The target is a flavin reductase family protein.

Target sequence: MIAKPRIQPDPQQSRRTSTPGAHHFRGSLGKFATGVAIVTFDGVTKRHGITVNSFTSVSMEPPLVLVSIARSTKAHDELAGRPFTVNILGAEQQQLAMHFAGRPGPEPLWVEGGTAPRLSNVLAYFECRPWAAYDGGDHTLYLGEVADFNYRNGDALAFANSRFTTIPESLLGMEDLL

Starting binder: SREFSEKELENLGRRLAEALFAVAKGGEADPEIERVLKNLPEMSDEELQIFYSFLNYYSQELINS

A model of the two together, with the target as the first chain:
């Protein structure tokens, strides 16, 4: 089942915002709407990466994003209260997604971000300070306050029906989807 | 196993989006967040993805308003 805005037939009525950087920030957010994300951070025992089930923008001011992380992972126990990066993967980064989903491949290339570590050459990233966490049963929902972000052009990696697929950049429509 | 209709998943997604947005704007911790999240363990993987899609959609709508 693919999410559709069926109850919002005209979701793009505001063509512009006066918020500085809003168009650029929305570009980063749009890369995840259909994609695969990895949360990365420096934990107590080691550096971690976790492929997440969901990524959502919550607010622009303050700039907050949300990820859902399974409680069953060791990385979950070490994340609380730590800065983290949400890395949105490009179509060519399927092996990286597999690596952090429990099928290790080549060691990933890390970038030392000013707030939290990130993965090299991702489609988009959001370096976050911890803001809040909520109990979701089998998962914890983490809110992060975005301290730094960027994106690049490229096709997005998506995962559906137990398969990786590609969402072409021309279909993402980032300026129109945000 | 419980089945959620698309309208129920949409309602839950919208309610969570609204509650999180309110907290972001300085609201108190909202028990509505906990009430919505209690439903997540009962969702199938497909239902959960639909829920997250509605959450994302309504969060974007709030941001753009």

Nothing here is measured in a lab; every structure and every effect is a computed prediction.

## Step 1: L20I

L20I, in the binder's first helix, is predicted to weaken binding. Leu20 rests against target Val58, whereas the isoleucine variant cannot be placed reliably on the target. Isoleucine is just as large but branches closer to the backbone, so shape probably matters here. The starting design remains the template, meaning the best design so far.

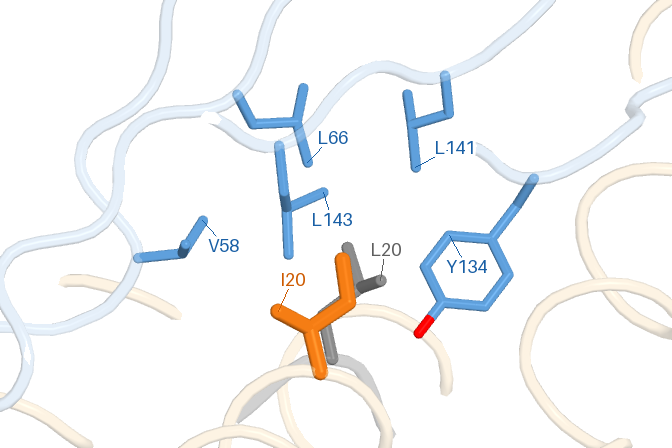
L20I, with the old side chain in gray, the new one in orange and target Val58, Leu66, Tyr134, Leu141 and Leu143 in blue. Here and below, any dashes link polar atoms that lie close in one sampled model; the text follows the consensus of the predictions, so the two can differ.

## Step 2: L20V

With L20V, the modelled interface deteriorates sharply, and no dependable binding mode emerges. Valine shares isoleucine's early branching, which helices tend to disfavor, and is one carbon smaller. It may be unable to reproduce leucine's fit against target Val58.

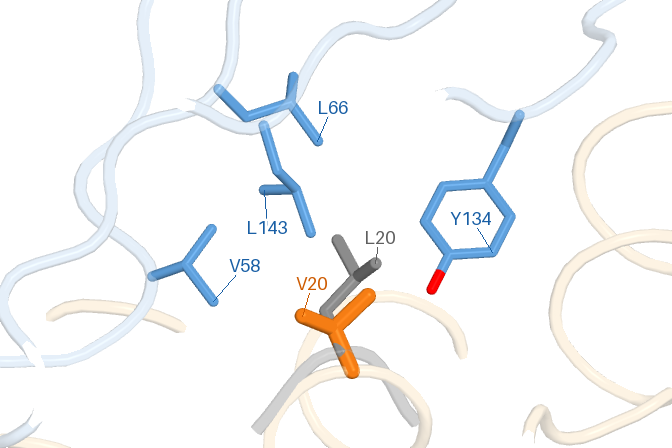
L20V laid onto the template's pose, with target Val58, Leu66, Tyr134 and Leu143.

## Step 3: L37H and L40T

Together, L37H and L40T in the second helix are computed to be highly unfavorable. Binder Leu37 lies against target Tyr134 and Leu141, while Leu40 only grazes target Gly136. The variant's placement is uncertain. Making this hydrophobic face more polar could be the cause, but the two mutations cannot be judged separately.

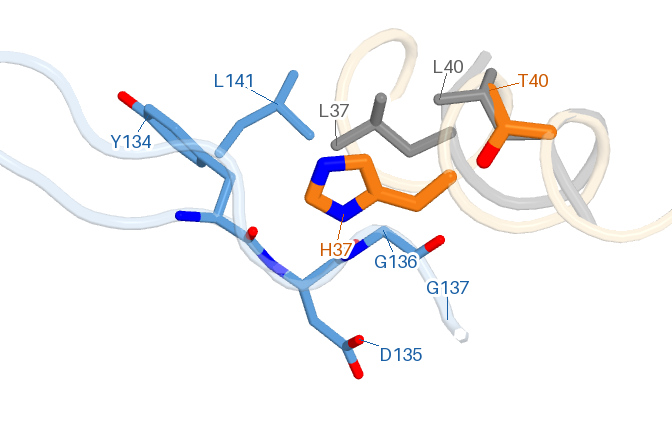
L37H and L40T overlaid on the template's pose, with target Tyr134, Gly136 and Leu141.

## Step 4: L55K

L55K, in the third helix, is expected to reduce affinity greatly. Leu55 sits against target Thr56, and the lysine variant finds no convincing orientation. A plausible reason is the cost of pulling a charged group out of water into a site suited to nonpolar packing.

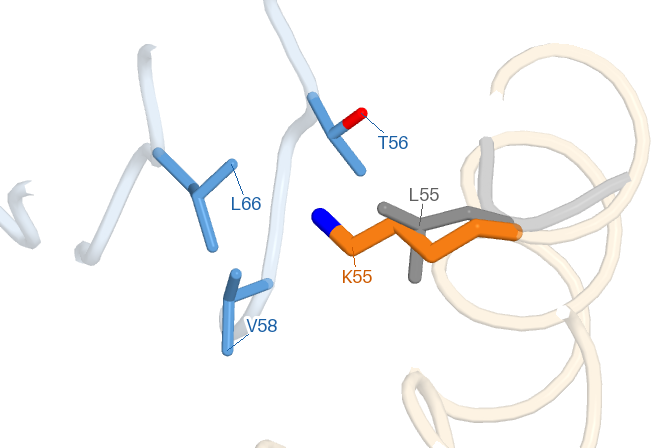
L55K laid onto the template's pose, with target Thr56, Val58 and Leu66.

## Step 5: L37Y

The L37Y variant is predicted to bind much worse. It yields no trustworthy complex to compare with leucine's packing against target Tyr134 and Leu141. Tyrosine keeps plenty of hydrophobic surface, so its bulky ring or its hydroxyl may be what fits poorly.

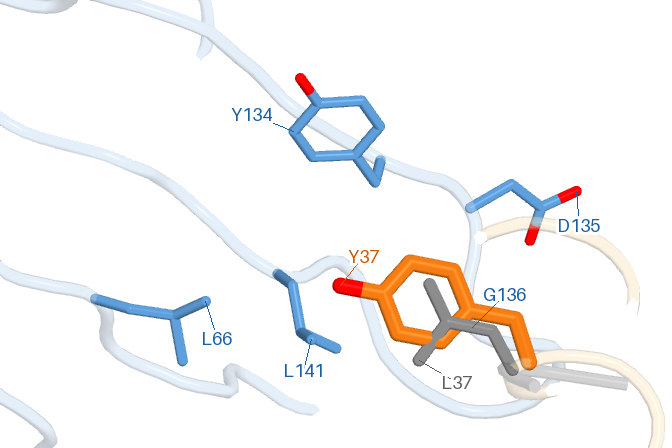
L37Y overlaid on the template's pose, with target Leu66, Tyr134, Gly136 and Leu141.

## Step 6: F21Y

With F21Y, in the first helix, the modelled interface improves greatly. Both phenylalanine and tyrosine only brush target Val58, so direct contacts do not explain the gain. The binder does move on the target, suggesting an indirect effect of the added hydroxyl. This variant becomes the template.

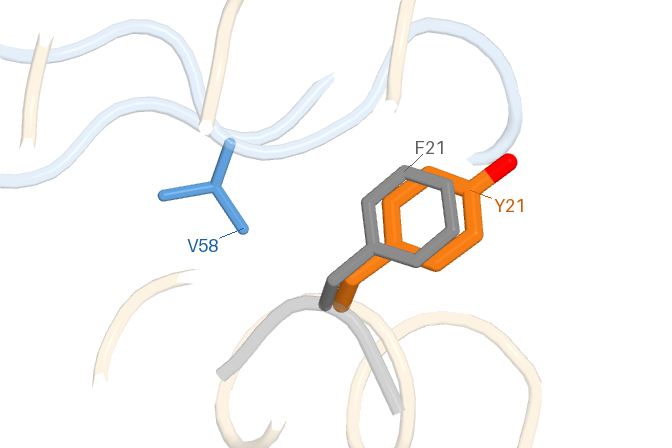
F21Y, shown with target Val58.

## Step 7: L20Y and F54E

Combining L20Y with F54E is predicted to weaken binding severely, and the binder's position is left unresolved. A large ring replaces the leucine against target Val58. Binder Phe54, in the third helix, has no persistent target contact, though a charge there might disturb the binder's own packing. Either mutation could be responsible, and neither is kept.

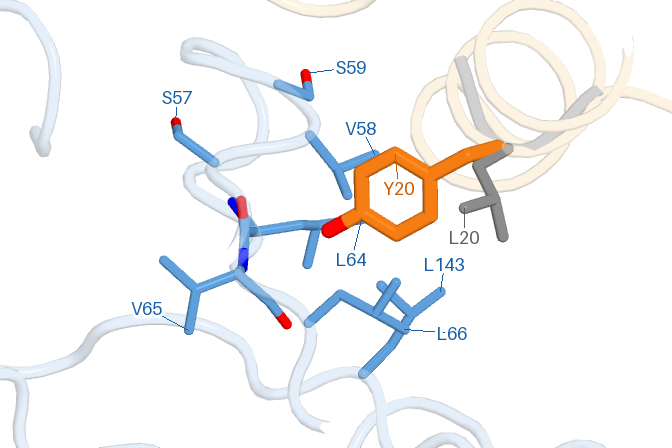
L20Y laid onto the template's pose, with target Val58, Leu64, Leu66 and Leu143.

## Step 8: Q60V

Q60V, late in the third helix, is computed to be unfavorable. Gln60 leans on target Asp176 and hydrogen-bonds to its backbone. Valine makes only glancing contact with target Leu177, and the binder shifts. Its side chain cannot form that hydrogen bond, which may account for the loss.

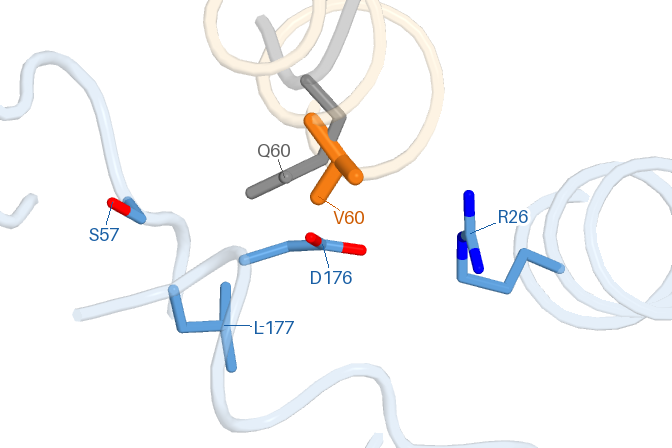
Q60V, with target Arg26, Ser57, Asp176 and Leu177.

## Step 9: K25R

The K25R mutation is expected to reduce affinity. Lys25, at the end of the binder's first helix, hydrogen-bonds to the backbone of target Glu61, while arginine holds no lasting contact. Both are positive, so the reach and geometry of lysine seem to count beyond its charge.

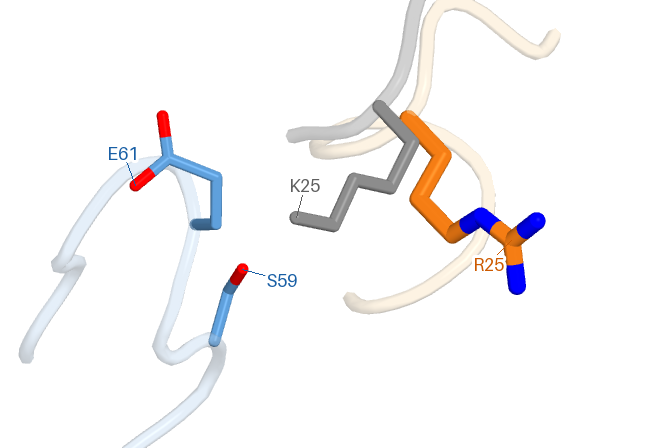
K25R, with target Ser59 and Glu61.

## Step 10: Y52S and Q60N

The modelled interface deteriorates markedly with Y52S and Q60N. Binder Tyr52 lies against target Ser54 and Ser68, hydrogen-bonding to the latter, and Gln60 bonds to the backbone of target Asp176. Neither replacement keeps a consistent contact, and the binder repositions. Both may simply be too short, though their shares of the loss are unknown.

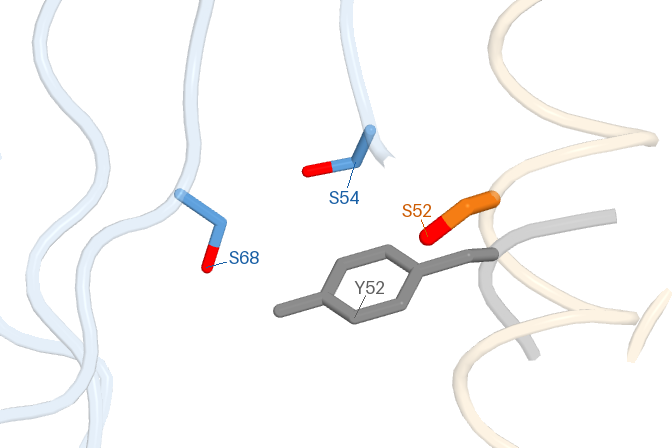
Y52S, with target Ser54 and Ser68.

## Step 11: L20M

A binder carrying L20M is predicted to bind far worse, with no well-defined placement. Methionine is hydrophobic but longer and more flexible than leucine. Alongside isoleucine and valine, it suggests that the surface around target Val58 prefers leucine's particular shape.

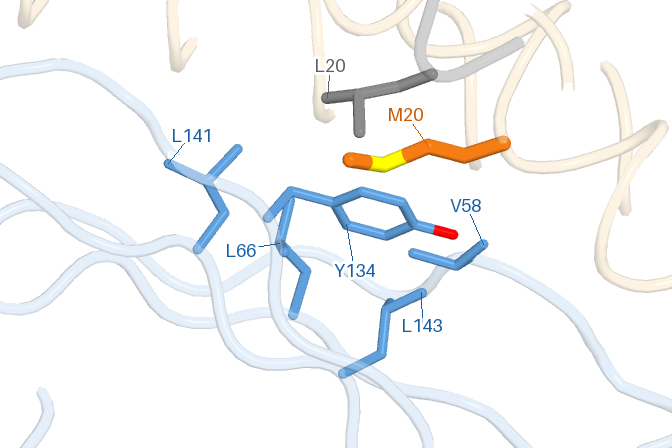
L20M, with target Val58, Leu66, Tyr134, Leu141 and Leu143.

## Step 12: L48S

L48S, early in the third helix, is predicted to strengthen binding. Leu48 just skims target His139, and serine has no regular partner, so no new contact explains the gain. Perhaps a small polar residue is easier to accommodate at this edge. Ser48 joins Tyr21 in the template.

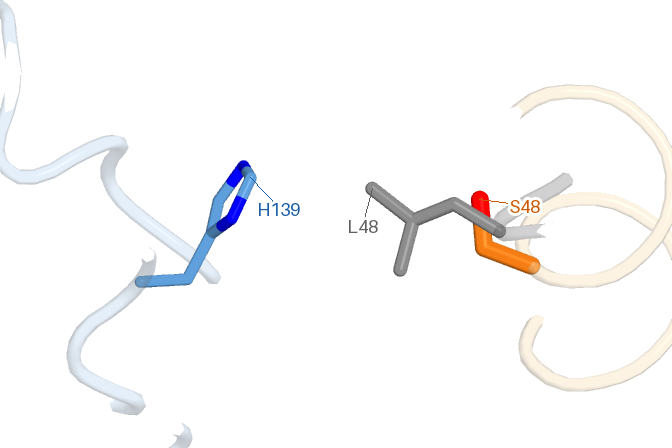
L48S, shown with target His139.

## Step 13: S53D

S53D is computed to be strongly unfavorable. Ser53, in the binder's third helix, nestles against target Gly30 and hydrogen-bonds to its backbone. The aspartate variant cannot be positioned with confidence. Larger, negatively charged and normally unable to donate a side-chain hydrogen bond, aspartate probably suits this close approach poorly.

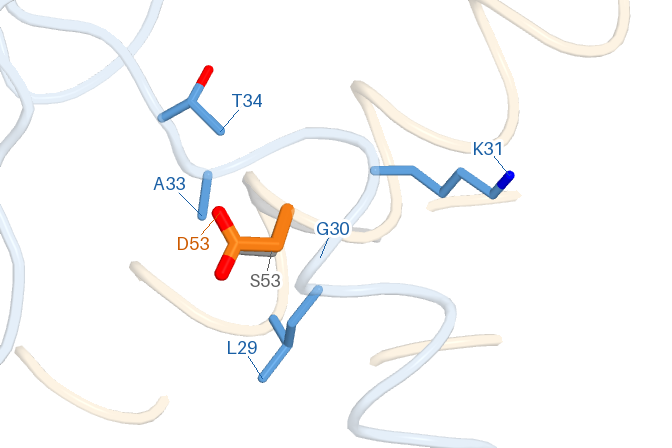
S53D, with target Leu29, Gly30, Lys31, Ala33 and Thr34.

## Step 14: L40H and I50A

The pair L40H and I50A is expected to enhance affinity. Where Leu40 has only marginal contact with target Gly136 and Leu141, His40 hydrogen-bonds to target Asp138 and rests against His139. A polar ring seems a good match for that polar loop. In the third helix, Ile50 contacts target Lys31, while the smaller Ala50 meets target Phe32.

Contacts also appear elsewhere: binder Glu6 touches target Ile7, Glu10 forms a salt bridge with target Lys4, and Leu20 reaches target Leu66. Neither mutation can be credited alone, and both enter the template.

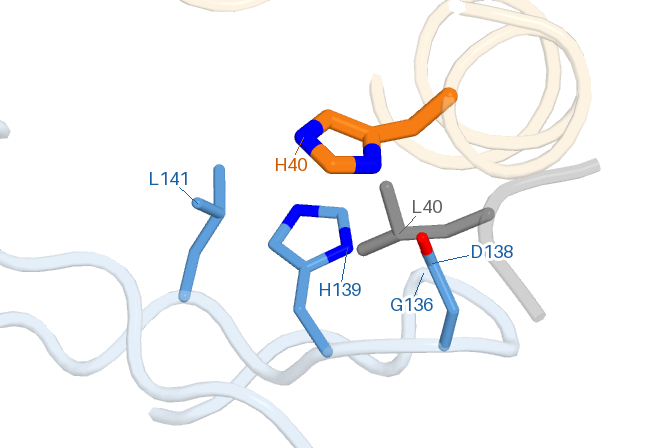
L40H, with target Gly136, Asp138, His139 and Leu141.

## Step 15: Q49L and Y57W

With Q49L and Y57W, both in the third helix, the design is predicted to bind much worse. Gln49 contacts target Thr34 and hydrogen-bonds to the backbone of target Phe159, while Tyr57 lies along target Ile2 through Pro5. No reliable arrangement is found for the variant. Leucine cannot make glutamine's bond and tryptophan may be too bulky, but these explanations cannot be separated.

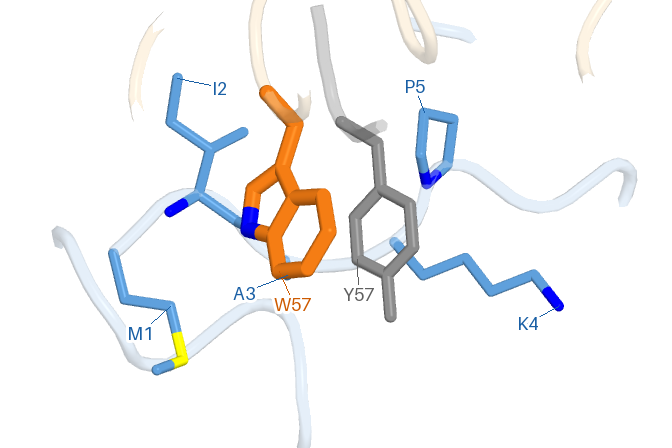
Y57W laid onto the template's pose, with target Met1 through Pro5.

## Step 16: A50S and N56I

A50S plus N56I is computed to be very unfavorable, leaving the binding mode undetermined. Binder Ala50 sits against target Phe32, where a hydroxyl may be unwelcome. Binder Asn56 lightly touches target Ile2, Phe55, Thr56 and Ser57, and a branched nonpolar residue might crowd them. Either could cause the drop, and the template stays as it is.

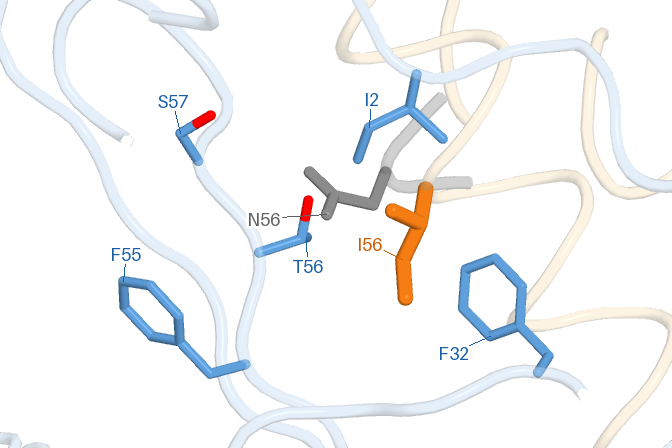
N56I, with target Ile2, Phe32, Phe55, Thr56 and Ser57.

## What the predictions favor

The best design carries F21Y, L40H, L48S and I50A. Its interface is modelled with confidence, and it is predicted to bind far better than the starting binder.

Final sequence: SREFSEKELENLGRRLAEALYAVAKGGEADPEIERVLKNHPEMSDEESQAFYSFLNYYSQELINS

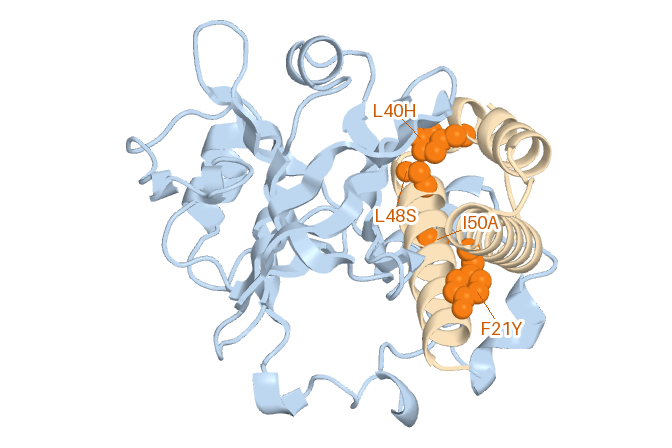
The whole final complex, with the target in pale blue, the binder in pale orange and side chains that differ from the start as orange spheres.

The predictions favor leucine at three binder positions: Leu20 against target Val58, Leu66 and Leu143, Leu37 against target Tyr134 and Leu141, and Leu55 against target Thr56.

Around these, they favor well-placed polar side chains. Single mutations support Lys25, which bonds to the backbone of target Glu61, as well as Ser53 and Gln60, although in the final complex those two contact target Pro5 and Ile2, respectively. Tyrosine at binder position 21 and serine at 48 help without a clear explanation from contacts. The evidence for hydrogen-bonding His40, Gln49 and Tyr52, small Ala50 and aromatic Tyr57 comes only from paired mutations.

The changes to avoid, by these predictions, are reshaping Leu20 even conservatively, putting a large ring at 37, introducing aspartate at 53 or lysine at 55, and exchanging side chains that hydrogen-bond to the target for ones that lose the bond.